User: The target is glucose-6-phosphate isomerase from Lactobacillaceae.

Target sequence: MDTRLNTDGDLVGDVTTGETHKGALRDLMLAPESFRDGEQDDIAYWVESDHNGVEQGQSGGLFFGVSHLHAGTVGDEFIFTRGHYHEARDTGEYYWGLAGDGLLLLHFDDGNEKLLPIGPGIVRYIPGNVAHRLINIGDDTLSVGAVWQAVSGHDYRGALVFKSHVMKTGEGYRVINK

Starting minibinder: MWRITFLPKRRGLGRSSPLRSSISRGGLTIRIYEDEVVAELDDLEELLAFVDEIEAIFRRARR

Computed backbone of the complex, before any changes:
Amino acid sequence: MDTRLNTDGDLVGDVTTGETHKGALRDLMLAPESFRDGEQDDIAYWVESDHNGVEQGQSGGLFFGVSHLHAGTVGDEFIFTRGHYHEARDTGEYYWGLAGDGLLLLHFDDGNEKLLPIGPGIVRYIPGNVAHRLINIGDDTLSVGAVWQAVSGHDYRGALVFKSHVMKTGEGYRVINK
Amino acid sequence: MWRITFLPKRRGLGRSSPLRSSISRGGLTIRIYEDEVVAELDDLEELLAFVDEIEAIFRRARR
């Protein structure tokens, strides 16, 4: 069965889908008290991945996936992925935008952070030893393709390192950090 | 020191742009750059109280 990537960024075929609900983001947000009743159960984002029979940790293996983030906010804060380092710290990854308007938040070991636009036509290399998180600042679903190494793994302790909070405003966006 | 940075959607954070002007009053500093406006203050609650004023500065600077 062929895995297909359609023009809207959906990955179709023999793929695995994982979902993350907004409640998983509560303790990562600037204002966790902003949740409305029941909002924690809404889906924040989902990931479709194709491992193509490659085992986790297999040398030379690559995985292909697409992350999809719903548009919108909790309170004033845009929807984002939990974020992570790779378990094999010094492994890079490629992201590329398929649909929507987003930001790639990078957290470096020295504590500095960058926000890089991502959307259709934009390819981003994420070096090893950098925690990364996607943020949907658009009005529609953000879809971002990714290729990562089968040896990489995910270290979600990295979800706790991010300093920057990206908030909706009337024009553009605003970033709050310390 | 807390910081709020206002940016257009196409602009990322982490690159510098030319500083055009700044306003300082008490502990609040507002720096107006070509593509962004940056406000800093030690207290978050006080800084958030200025959000609407800083946003208005950002909108005017984009004309």

Reply: All structures and outcomes here are a model's predictions, plausible but untested by experiment.

User: What does the binder mutation R3->K do?

Reply: It is strongly disfavored by the calculation. R3, in the binder's first strand, makes a backbone hydrogen bond with target N177. Lysine keeps the charge and could make the same bond, yet the binder can no longer be placed reliably. The contacts don't explain why.

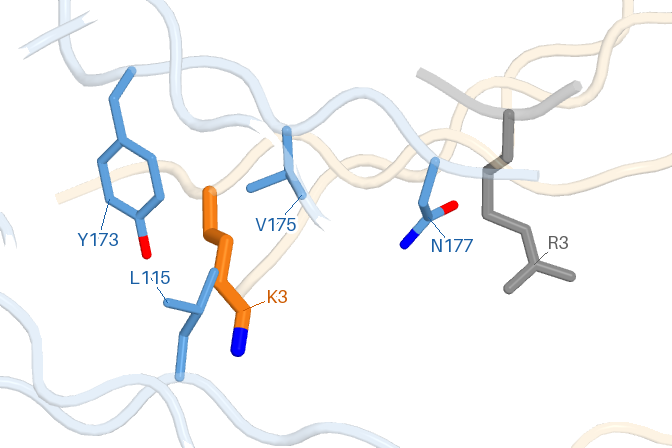
R3->K overlaid on the earlier pose near target L115, Y173, V175 and N177, with the old side chain gray, the new one orange and target residues blue. In every panel, a dashed line is a polar contact in that particular model; the text follows the consensus of the predictions, so the two can differ.

User: And R3->E with R62->K?

Reply: The modelled interaction gets much weaker, with no dependable pose. The pair reverses the charge at position 3 and replaces the helix arginine that forms a salt bridge with target E171. Either mutation could be responsible.

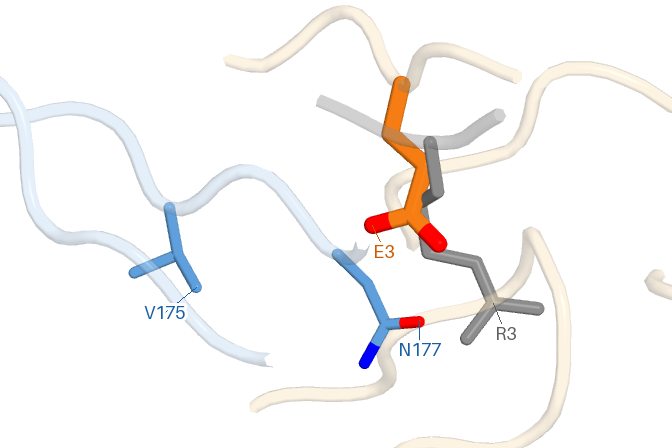
R3->E beside target V175 and N177.

User: What about R10->N with R59->H?

Reply: This step is predicted to be beneficial. Loop position 10 only grazes target P117, before and after. In the helix, H59 rests against target E171, which R59 hardly reaches. That closer fit may help, though this step cannot separate the mutations. Both enter the best design so far.

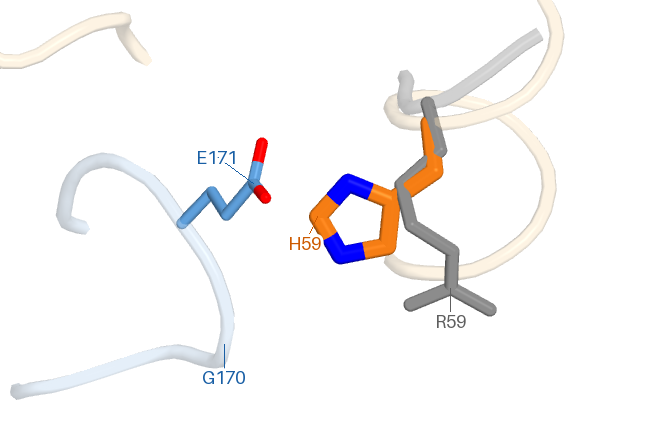
R59->H beside target G170 and E171.

User: How does R15->E fare on that design?

Reply: The calculation favors it, so it is carried forward. Neither residue at this loop position holds a lasting contact with the target, and binder L13 even loses its contact with target V175. The contacts leave the gain unexplained.

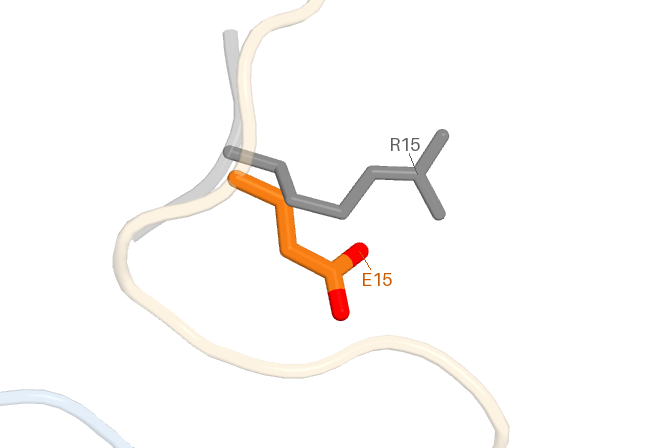
R15->E, with no target residue near enough to draw.

User: What happens with F50->S?

Reply: It is predicted to be highly deleterious. Neither side chain at this helix position engages the target consistently. Phenylalanine may support the binder's own fold in a way that small, polar serine cannot.

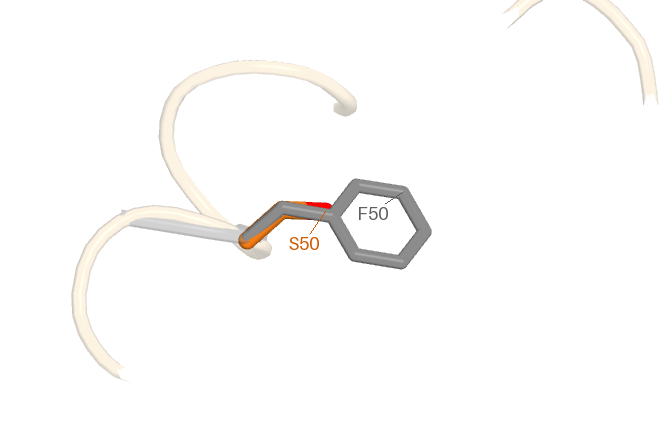
F50->S, with no target residue within drawing range.

User: And L7->Y?

Reply: The modelled interaction becomes far weaker. At this strand position, tyrosine keeps leucine's backbone hydrogen bond and packing with target Y173, and also reaches target V175. However, binder K9 loses its hydrogen bond to the target's I137 backbone and its packing against I137 and G172. The larger ring may displace the neighboring loop.

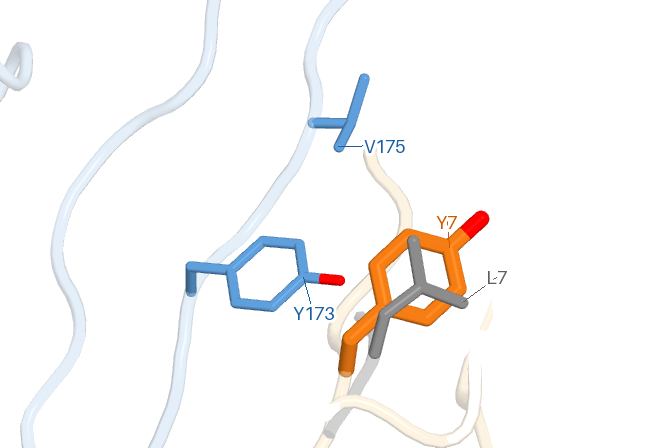
L7->Y beside target Y173 and V175.

User: What if I4->D comes with L7->M?

Reply: The calculation heavily disfavors the pair and finds no reliable placement. Before the change, binder I4 lies against target R174 and I176, and binder L7 against target Y173. Aspartate puts a charge in place of nonpolar packing and suits strands poorly, a plausible cause, but methionine may contribute too.

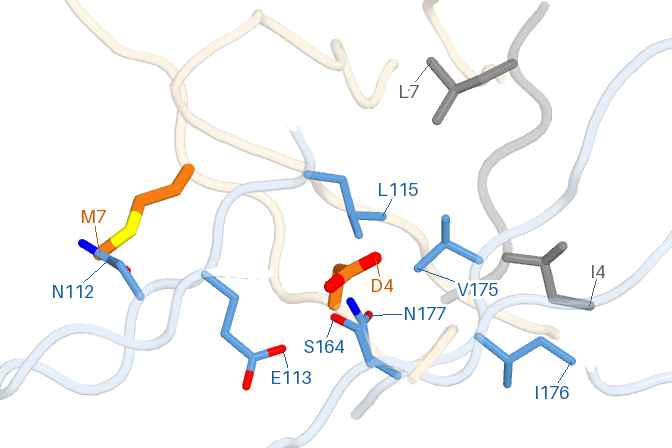
I4->D and L7->M overlaid on the earlier pose, near target residues including L115, V175 and I176.

User: How about F6->L?

Reply: The predicted effect is severely deleterious. In the strand, F6 sits against target T169 and R174, whereas leucine only brushes target Y173 and R174. Binder H59 also trades packing for a hydrogen bond with target E171. Leucine is hydrophobic too, but probably too small to fill the ring's space.

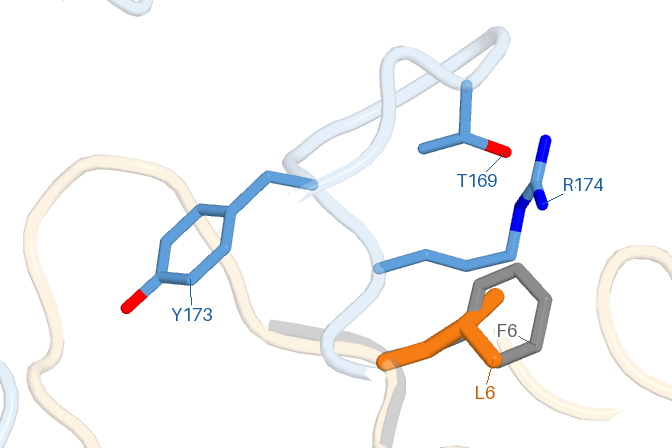
F6->L among target T169, Y173 and R174.

User: What does L7->Y do together with L13->K?

Reply: This step is strongly disfavored by the calculation. Y7 again adds contact with target V175. In the binder's loop, L13 has a backbone hydrogen bond and packing with target L115, while K13 merely skims target P117.

Binder K9 gains a salt bridge with target D139 and a backbone bond with target E171, but stops packing against target I137. Binder R11 loses its bond to target Y173, and binder E55 touches target T169 without hydrogen bonding. Since L7->Y is already costly alone, lysine's share is unclear.

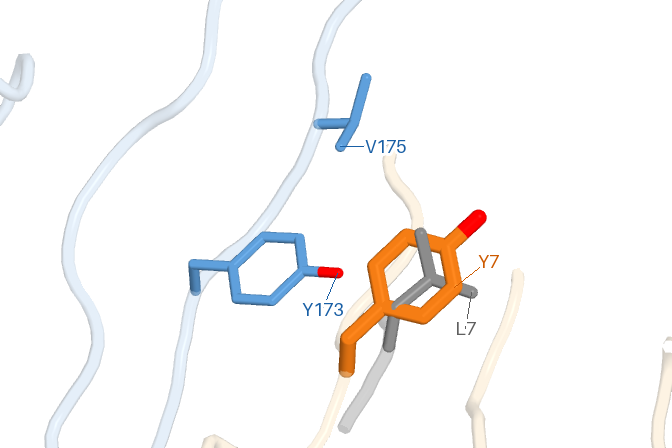
L7->Y in the double mutant, beside target Y173 and V175.

User: And L7->I?

Reply: It greatly weakens the modelled interaction. Isoleucine preserves the backbone bond and packing with target Y173, but binder K9 loses its hydrogen bond to target I137. As with tyrosine, a different shape at position 7 seems to disturb the loop that follows.

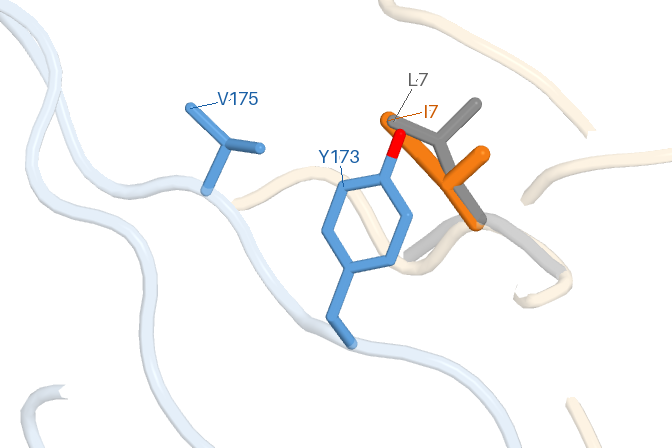
L7->I beside target Y173 and V175.

User: What comes of L13->P with E55->G?

Reply: Together they are predicted to be very deleterious, and the pose becomes uncertain. Proline lacks an amide hydrogen, which could break the backbone pairing with target L115. Glycine removes the side chain that hydrogen bonds to target T169 and the G170 backbone, and may loosen the helix. Either could account for the loss.

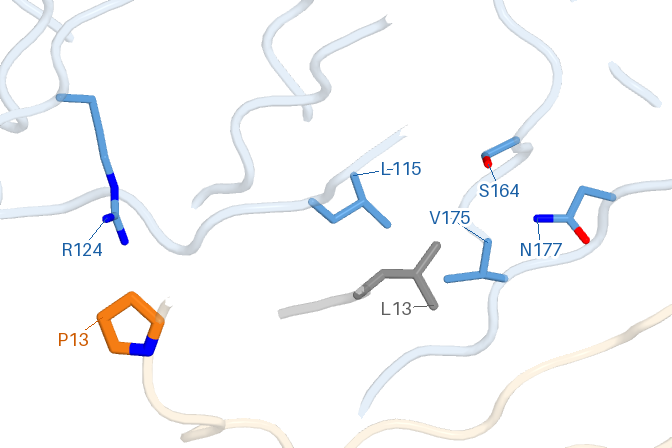
L13->P overlaid on the earlier pose, near target residues including L115, S164 and V175.

User: What about L13->N alone?

Reply: The calculation disfavors it by a wide margin. Asparagine retains the backbone pairing and contact with target L115, and even adds a hydrogen bond to that residue's backbone. The likely cost is leucine's hydrophobic surface, which a polar amide cannot replace.

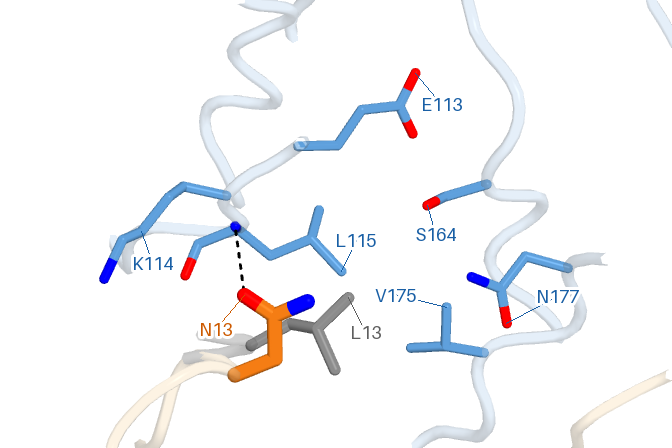
L13->N near target residues including K114, L115 and V175.

User: Does L44->M change anything?

Reply: It is predicted to be neutral, and L44 stays. This helix position swaps a glancing contact with target I176 for one with target L30, so it appears peripheral.

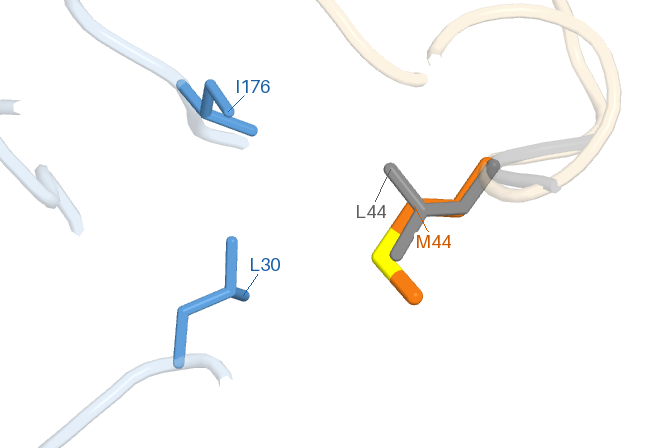
L44->M near target L30 and I176.

User: How does K9->E do?

Reply: The modelled interaction weakens sharply, leaving no trustworthy pose. K9 hydrogen bonds to the target's I137 backbone and lies against I137 and G172. Glutamate is shorter, oppositely charged and unable to donate a side-chain hydrogen bond, so it probably cannot hold the loop there.

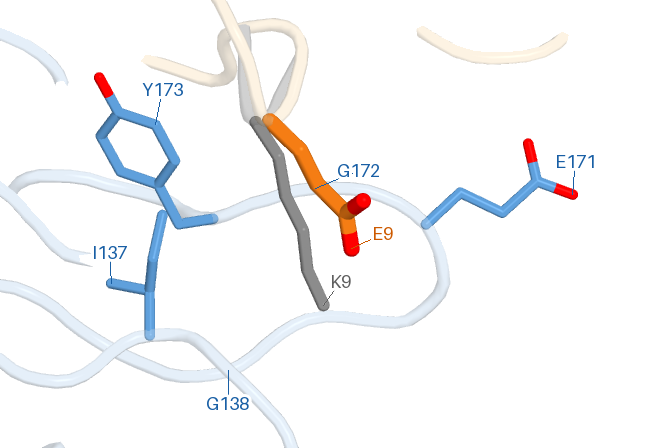
K9->E overlaid on the earlier pose, near target residues including I137, E171 and G172.

User: And P18->R?

Reply: The modelled interaction gets stronger, and R18 joins the best design so far. Neither proline nor arginine makes a persistent target contact from this loop position, so the interface offers no direct explanation.

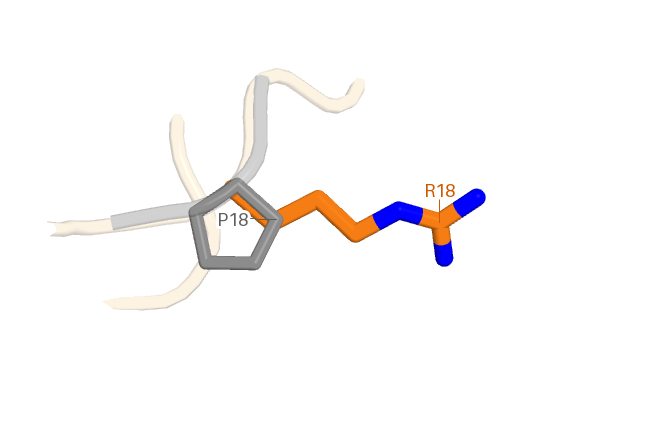
P18->R, with no target residue close enough to show.

User: What about W2->Q?

Reply: It is predicted to be strongly deleterious. Near the start of the binder's first strand, W2 lies across target I176, N177 and K178, whereas glutamine only grazes the last two. Binder F6 also loses its packing against target T169, as does binder H59 against target E171. Tryptophan's broad ring probably anchors this end of the strand in a way that slimmer, polar glutamine cannot.

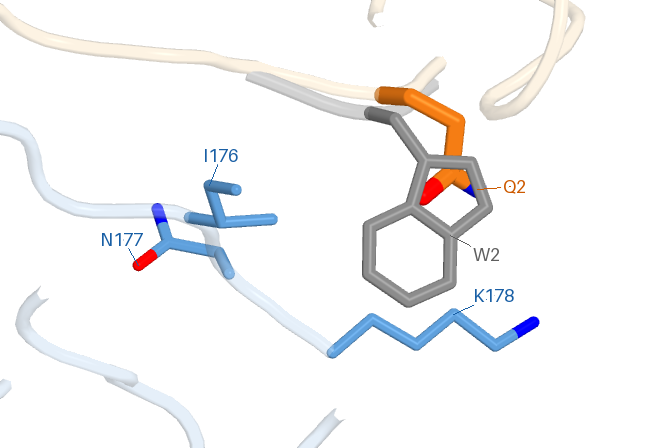
W2->Q beside target I176, N177 and K178.

User: What does the reversion H59->R do?

Reply: The calculation has no clear preference, so H59 stays. Arginine now rests against target E171 as histidine does. Histidine thus seems unnecessary in this background, which cautions against crediting it for the earlier paired gain.

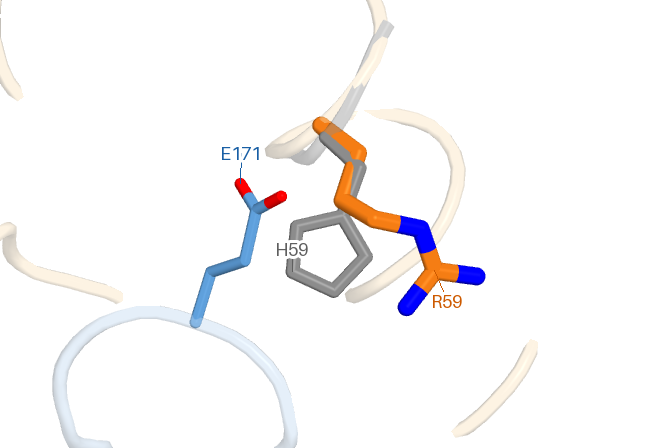
H59->R beside target E171.

User: Which design is the best overall?

Reply: It is the one carrying R10->N, R15->E, P18->R and R59->H. The calculation favors it greatly over the starting design and predicts its interface with confidence.

Final minibinder: MWRITFLPKNRGLGESSRLRSSISRGGLTIRIYEDEVVAELDDLEELLAFVDEIEAIFHRARR

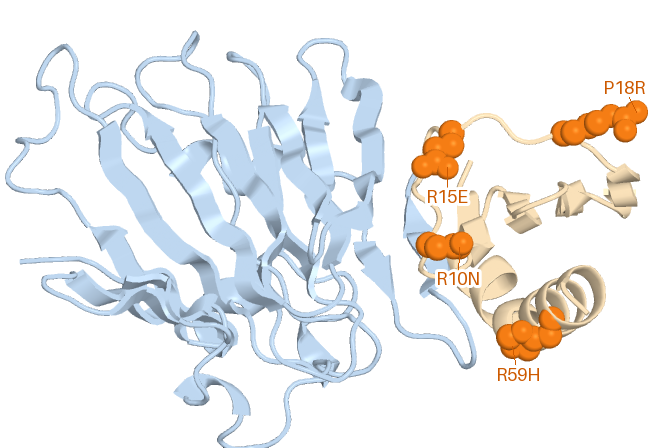
The whole final complex, with the target pale blue, the binder pale orange and the side chains that differ from the start as orange spheres.

User: What does this target want from a binder?

Reply: The predictions favor a binder strand whose positions 3, 5 and 7 pair through the backbone with target N177, V175 and Y173. Along it, they prefer large aromatic side chains at W2, over target I176 to K178, and at F6, against target T169 and R174. Nonpolar I4 sits between them, though its role is never isolated. Position 3 favors arginine and position 7 leucine, even over close relatives.

In the binder's loop, the calculation favors long, positive K9 by target I137 and hydrophobic L13 on target L115. From the helix, V51 meets target R174, E55 hydrogen bonds to target T169 and G170, and R62 forms a salt bridge with target E171, although none of these three is mutated alone. Histidine and arginine serve about equally at position 59.

The predictions argue against shrinking the strand's aromatics, reshaping position 7, putting a negative charge at position 9, or making position 13 or 50 polar. The predicted gains come from the edge of the interface or beyond it, with the core contacts kept.